Scientist: The target is a DUF433 domain-containing protein from the Asgard group, possibly just one domain of it. Its site is mostly helical, mixing hydrophobic and charged side chains.

Target sequence: MSKFERIVRDPEICGGQPTIKGTRVLVLDILDWLKEGKNFDDILANFPTITREDIQEIITYAKEMIAGEVVIYGSKESEVSSG

Starting 94-residue minibinder: GRSLVEQFREIRKEFIEALDKTDDLEDRAEILQQFLQKASKIAEKLAKRPKKAKKAKKKDKKPPPAPPPLSKEEIRLYQELAAFLGLPPFPFFA

Here is the predicted structure of the unmutated complex.
Amino acid sequence: MSKFERIVRDPEICGGQPTIKGTRVLVLDILDWLKEGKNFDDILANFPTITREDIQEIITYAKEMIAGEVVIYGSKESEVSSG
Amino acid sequence: GRSLVEQFREIRKEFIEALDKTDDLEDRAEILQQFLQKASKIAEKLAKRPKKAKKAKKKDKKPPPAPPPLSKEEIRLYQELAAFLGLPPFPFFA
Repeated sequence: MSKFERIVRDPEICGGQPTIKGTRVLVLDILDWLKEGKNFDDILANFPTITREDIQEIITYAKEMIAGEVVIYGSKESEVSSG
Repeated sequence: GRSLVEQFREIRKEFIEALDKTDDLEDRAEILQQFLQKASKIAEKLAKRPKKAKKAKKKDKKPPPAPPPLSKEEIRLYQELAAFLGLPPFPFFA
């Protein structure tokens, strides 16, 4: 069961990167627009398939990823080496 | 100065605490914006740290001496940030 109704990972979409459900809009693209300080009207105009609710879930997603997945300590054994 | 890992821990703490104080979308977007800008600066500093092939050093307009090599923790930090921020993987990490 997904913790985020609107954020999905589909291997056939953008290489399995997180996207907004039912779209090809990458979570990362929205994060980049938010990083640049774009207002929501501009974001929604450029990404008309997403909603303000999607943006709210993306912010919560960012919080949970940073709190749980970005782990900075010395005993981490797993790595992302399959590049 | 503080290590890049310590700097990240500080901005992460600030980000989480600030988000927990509000449910307002506009406030949370601003909090996220500030976090992402700081995280991107850390990622940029990490991207400039790894040792590059020495061959470019003599012929090319090689940039100033490279900073010290990244620790295992810094490499992992960049990999997590690159995935999260949509940055390219380091060409120096196999």

Colleague: All structures and binding outcomes here are computed, not measured. The binder meets the site with three helices.

Scientist: The first round changes the binder's R to Y at position 12, E to Y at 73 and E to R at 80. How does binding respond?

Colleague: Predicted binding is impaired, so the parent sequence stays. In helix 1, Y12 keeps target I66 and adds A67 and a hydrogen bond to K63's backbone. In helix 3, however, positions 73 and 80 lose their packing against target Y73 and V70.

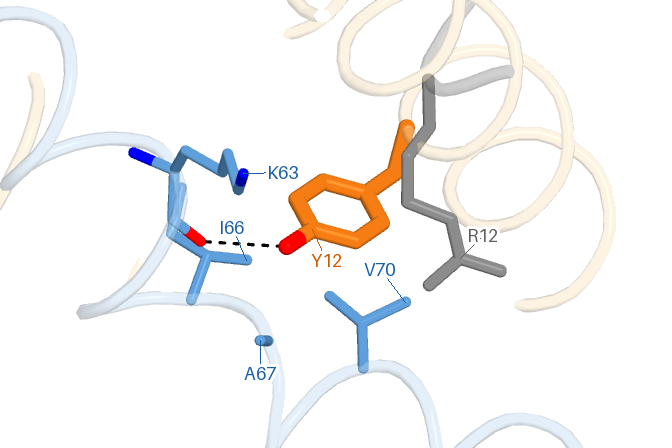
R to Y at position 12, old side chain gray and new orange, with target K63, I66 and A67 in blue. Here and below, any dashes link polar atoms that lie close in one sampled model; a bond that most other predictions lack is treated as absent in the text.

Scientist: Is L to F at position 19, with L to P at 25, a gain of binding?

Colleague: Yes, a predicted gain, and this becomes the parent sequence. F19 retains target I59 and K63. In helix 2, P25 keeps target F40 and Q56 but leaves R52 and I55, and the binder shifts. The aromatic ring may fill space better, or proline may steady the helix's start.

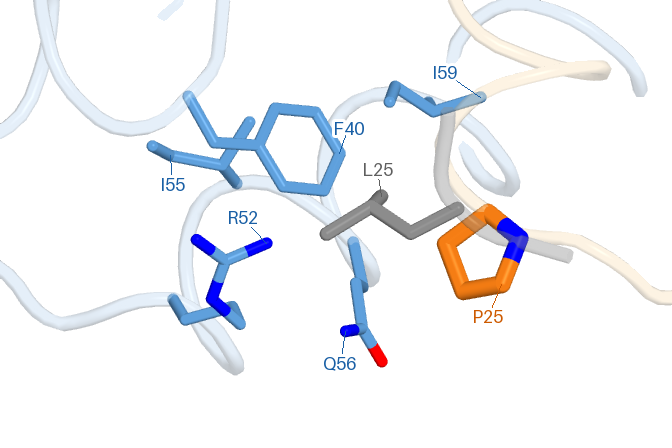
L to P at position 25, near target F40, R52 and Q56.

Scientist: Rank F to T at position 19, L to F at 32 and F to I at 84 against the parent sequence.

Colleague: The parent is predicted to bind far more strongly. Its three side chains rest against target I59, A62, K63 and M65, but the variant cannot be placed reliably, so contacts cannot identify the cause.

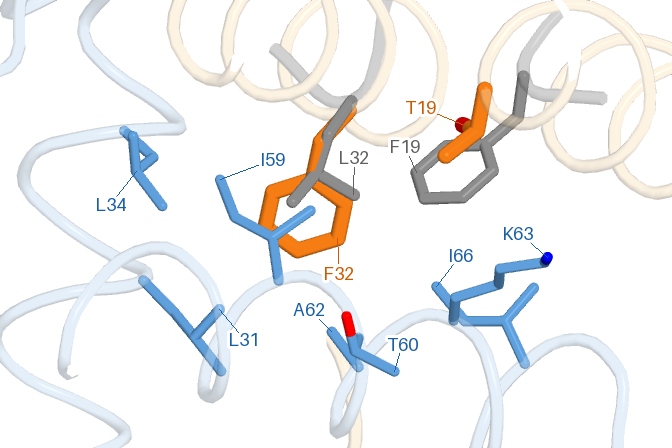
L to F at position 32 and F to T at 19, with target I59, A62 and K63.

Scientist: Characterise E to N at position 73 with E to F at 80.

Colleague: Modelled binding is about unchanged, and neither is kept. F80 adds target M65 and E69 to the existing I72 contact, without evident benefit. Position 73 has no lasting contact either way.

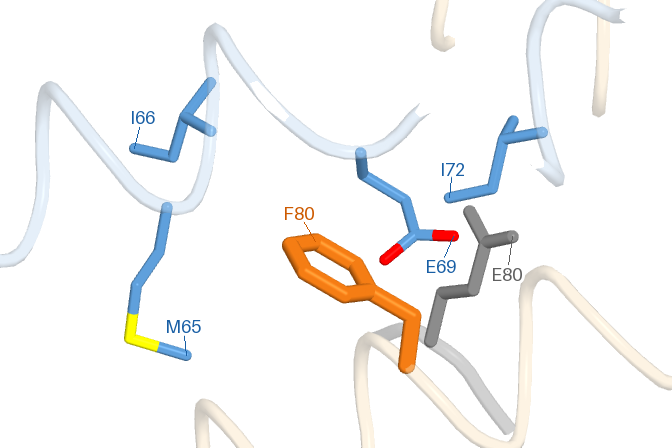
E to F at position 80, beside target M65, E69 and I72.

Scientist: Does L to I at position 36, with A to S at 83, gain binding?

Colleague: No, it is predicted to lose binding. Position 36 still meets target K35, and 83 still grazes target L28, but binder Q37 loses its hydrogen bond and packing with target K35. Isoleucine's branching near the backbone may disturb helix 2.

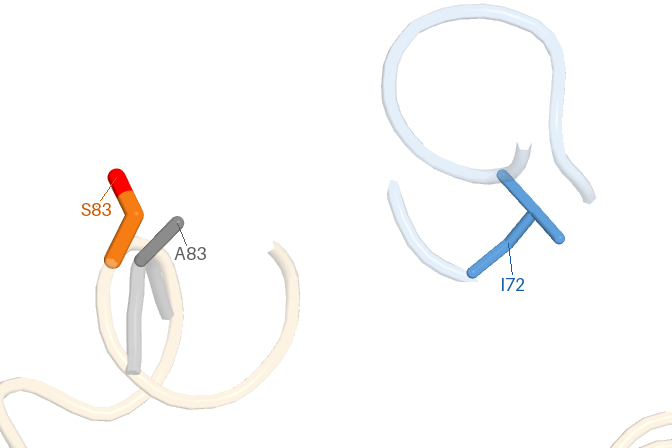
A to S at position 83, with target I72.

Scientist: Which binds more strongly, the parent sequence or P to A at position 25, E to P at 26 and L to M at 32?

Colleague: Neither in the predictions, so the parent stays. A25 keeps proline's partners. P26 gives up the salt bridge to target R52, while flexible M32 adds target K63 and I66, perhaps compensating.

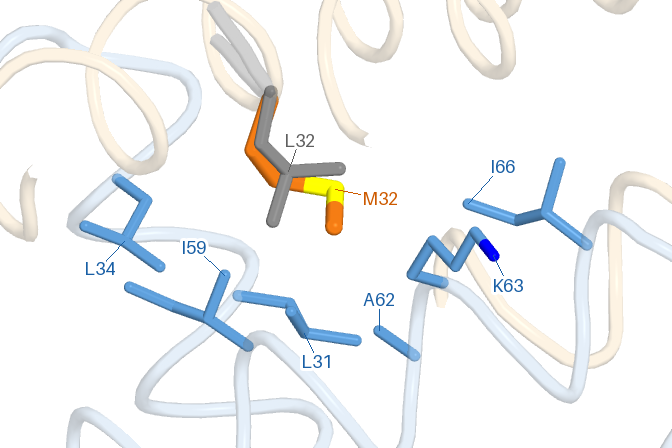
L to M at position 32, among target I59, A62, K63 and I66.

Scientist: What follows from P to L at position 25 and A to L at 29?

Colleague: Weaker computed binding. L25 keeps the same partners, and L29 reaches beyond target F40 to L34 and I59. Binder Q33 loses target K35, so the added bulk may displace neighbouring packing.

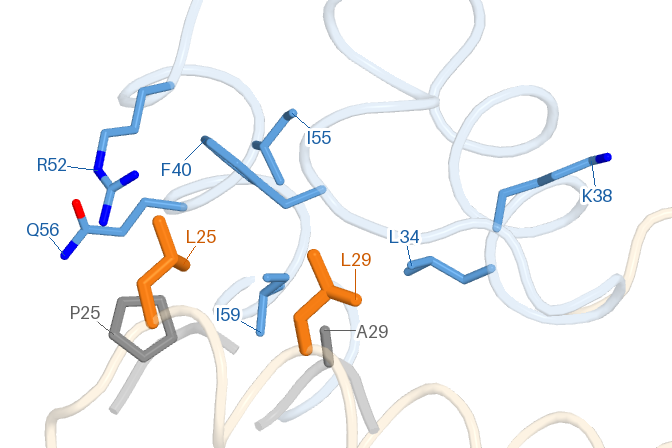
A to L at position 29 and P to L at 25, near target L34, F40 and I59.

Scientist: Should R to K at position 12, with F to I at 15, count as a gain?

Colleague: No, predicted binding falls. K12 adds a hydrogen bond to target I66's backbone, but I15 loses the ring's contact with target K63, and binder D20 loses its salt bridge there. The ring may help position that lysine.

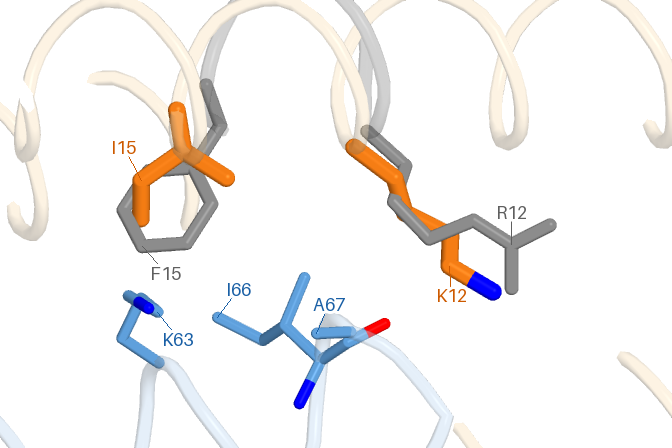
R to K at position 12 and F to I at 15, with target K63, I66 and A67.

Scientist: How does D to L at position 20, with L to Q at 36, rank?

Colleague: The parent sequence is expected to bind far more strongly, and the variant has no dependable placement. Leucine cannot form D20's salt bridge to target K63, and glutamine makes the packing against target K35 more polar. Either could matter.

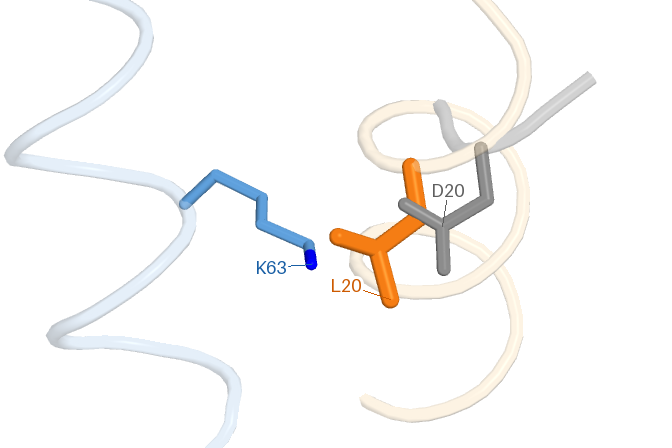
D to L at position 20, overlaid on the parent's pose beside target K63.

Scientist: Describe the outcome of L to F at position 32 and Q to K at 33.

Colleague: Predicted binding is greatly impaired. F32 trades target I59 for L31 and L34, while K33 loses target L34 and K35, keeping only G37. Both rounds with F32 so far fare badly, suggesting the ring fits poorly, though neither isolates it.

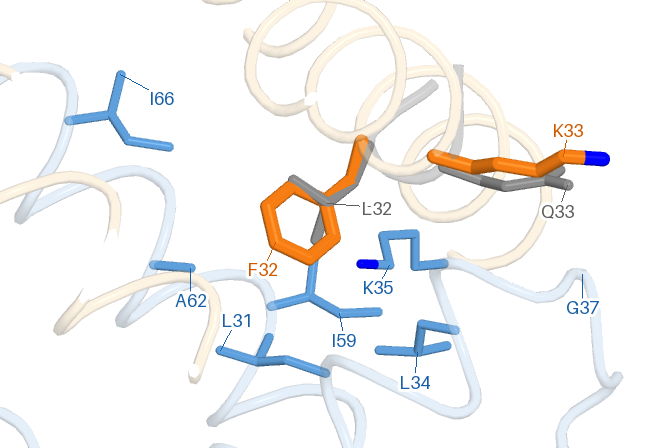
L to F at position 32 and Q to K at 33, with target L31, L34, K35 and I59.

Scientist: Is there a gain from L to I at position 32, Q to W at 37 and A to Y at 83?

Colleague: No, a computed loss. I32 keeps target I59 but loses A62, and W37 lies against target K35 without glutamine's hydrogen bond. Y83's new hydrogen bond to target R9 apparently cannot compensate.

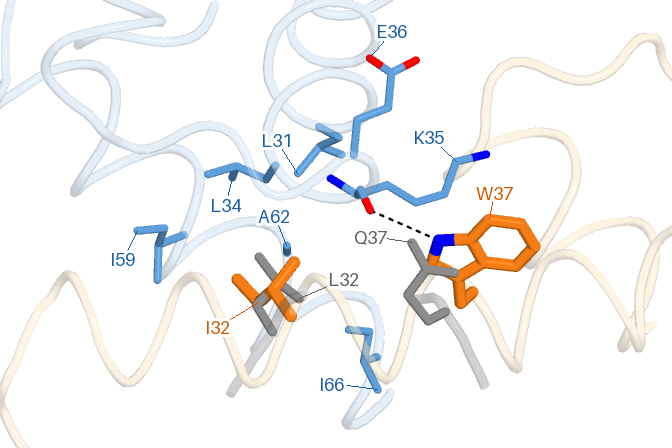
L to I at position 32 and Q to W at 37, near target K35, I59 and A62.

Scientist: Compare F to I at position 19 plus P to S at 25 with the parent sequence.

Colleague: The parent is modelled as stronger. S25 adds a hydrogen bond to target Q56, but I19 no longer reaches target I59. Spanning the target's I59 and K63 may matter more.

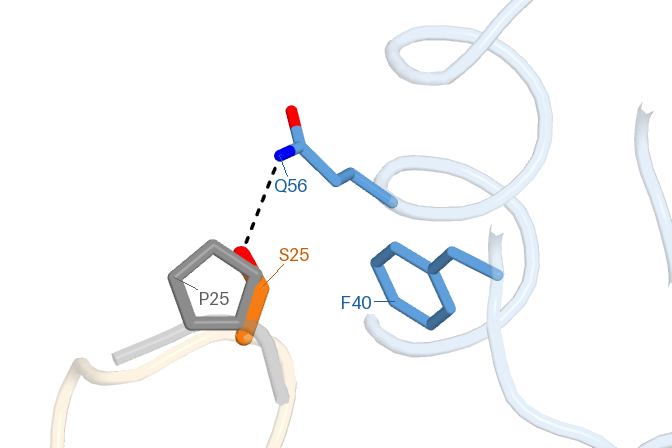
P to S at position 25, beside target F40 and Q56.

Scientist: What do E to L at position 26 and Q to M at 33 do?

Colleague: They impair predicted binding. M33 keeps glutamine's partners, while L26 exchanges the salt bridge with target R52 for contact with F40. That bridge also disappears in round six without a net cost, so it is an uncertain explanation.

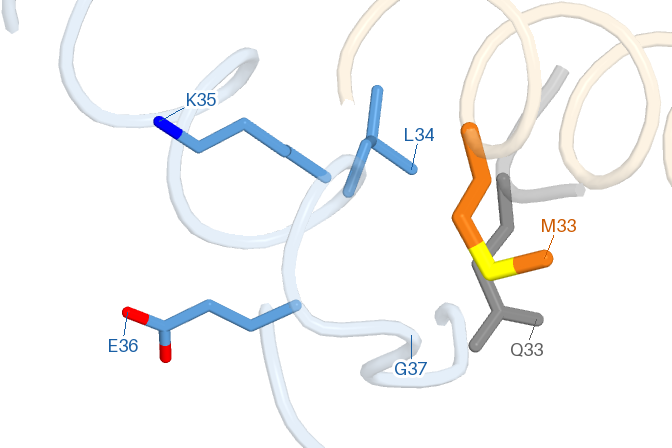
Q to M at position 33, with target L34, K35 and G37.

Scientist: Do F to E at position 19, R to I at 28 and A to G at 83 gain binding?

Colleague: No, the predicted loss is large. E19 leaves target I59 and pairs with K63, which loses its bridge to binder D20. I28 settles against target I59, G83 stays peripheral, and the binder shifts. Charge may suit position 19 poorly, and glycine may loosen helix 3.

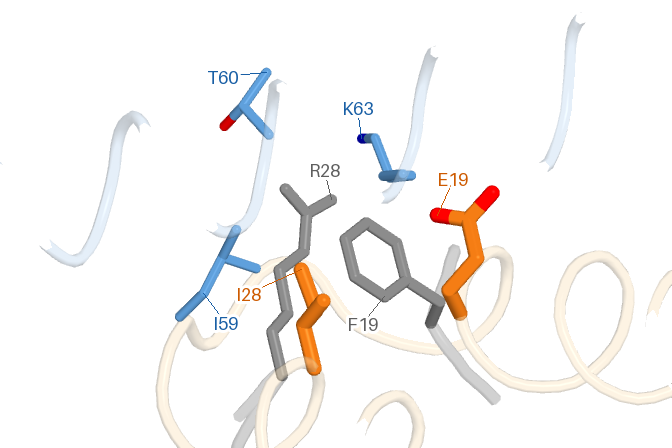
F to E at position 19 and R to I at 28, with target I59, T60 and K63.

Scientist: Rank P to R at position 25, with L to V at 36, against the parent sequence.

Colleague: The parent's computed binding is far stronger. Both positions keep their partners, but the binder moves, separating its A29 from target F40 and its Q37 from target K35. Valine branches like isoleucine, so the latter loss may share a cause with round five.

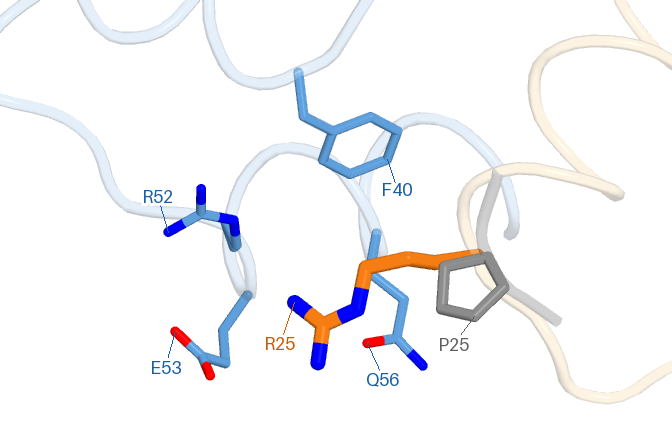
P to R at position 25, near target F40 and Q56.

Scientist: Characterise S to D at position 40, E to F at 80 and F to I at 84.

Colleague: Predicted binding improves, giving a new parent sequence. Where serine only brushes target K35, D40 forms a salt bridge. F80 moves from target I72 onto M65, I66 and E69, while the smaller I84 largely withdraws from target M65. F80 brings no gain in round four, so the bridge or the combined repacking may be responsible.

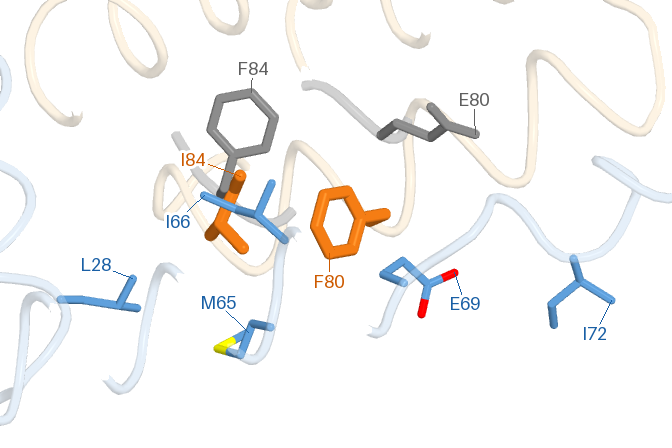
F to I at position 84 and E to F at 80, with target M65, I66 and E69.

Scientist: Is Q to S at position 33, with E to N at 73, a gain?

Colleague: No, it is predicted to be neutral and is not kept. S33 replaces packing against target L34, K35 and G37 with a hydrogen bond to L34's backbone, possibly an even trade. Position 73 remains marginal.

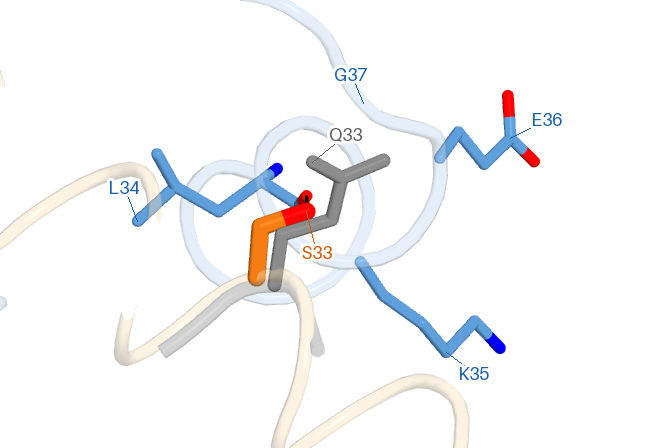
Q to S at position 33, beside target L34, K35 and G37.

Scientist: Which is stronger, the parent sequence or E to W at position 73, L to I at 77 and F to Y at 80?

Colleague: The parent, by prediction. W73 only skims the target, and position 77 still makes no stable contact. Y80 loses target I66, perhaps because its hydroxyl suits that hydrophobic patch poorly. Binder E26 also loses its bridge to target R52.

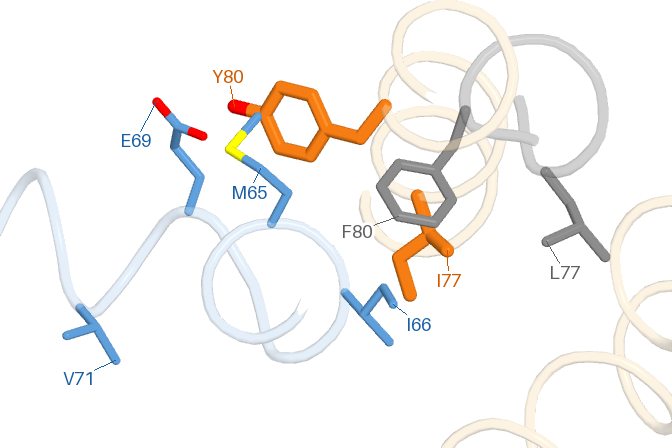
F to Y at position 80 and L to I at 77, near target M65, I66 and E69.

Scientist: What is the outcome of R to Q at position 12, Q to S at 33 and Q to R at 34?

Colleague: Modelled binding is essentially unchanged, so these mutations are dropped. Q12 hydrogen-bonds to the target backbone at I66 and E69 rather than I66 and A67. S33 again bonds to target L34's backbone, and position 34 stays without a regular partner.

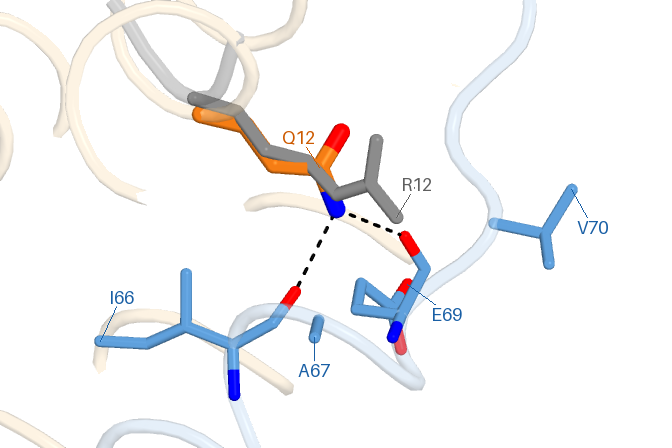
R to Q at position 12, with target I66, A67 and E69.

Scientist: Which design is best overall?

Colleague: The one from round sixteen, predicted to bind far better than the start. It carries L to F at position 19, L to P at 25, S to D at 40, E to F at 80 and F to I at 84.

Final sequence: GRSLVEQFREIRKEFIEAFDKTDDPEDRAEILQQFLQKADKIAEKLAKRPKKAKKAKKKDKKPPPAPPPLSKEEIRLYQFLAAILGLPPFPFFA

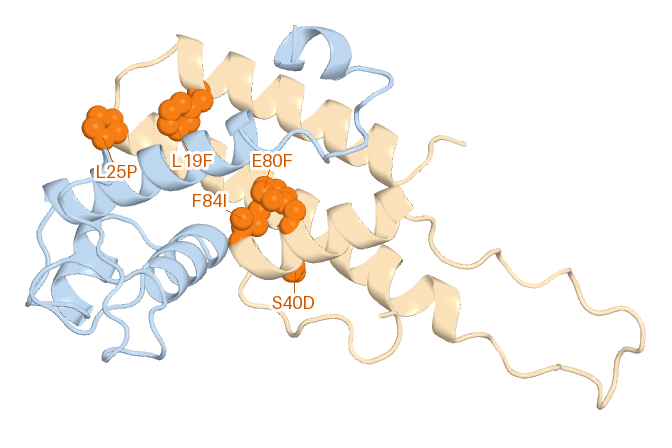
The final complex, target pale blue and binder pale orange, with side chains that differ from the start as orange spheres.

Scientist: What does this target want from a binder?

Colleague: The predictions favor a hydrophobic centre, with binder F15, F19, L32, F35 and F80 covering target I59, A62, K63, M65 and I66. Compact P25 and A29 sit against target F40, and binder L36 and Q37 hold target K35. Around these, acidic D20, E26 and D40 pair with target K63, R52 and K35 respectively. Binder positions 12 and 33 tolerate some polar alternatives that hydrogen-bond to the target backbone.

Because the mutations come in groups, the warnings are inferences. The predictions argue against phenylalanine at binder position 32, isoleucine, valine or glutamine at 36, extra bulk at 29, and giving up the rings at 15 and 19. They favor additions that preserve the existing packing around target I59, K63 and K35.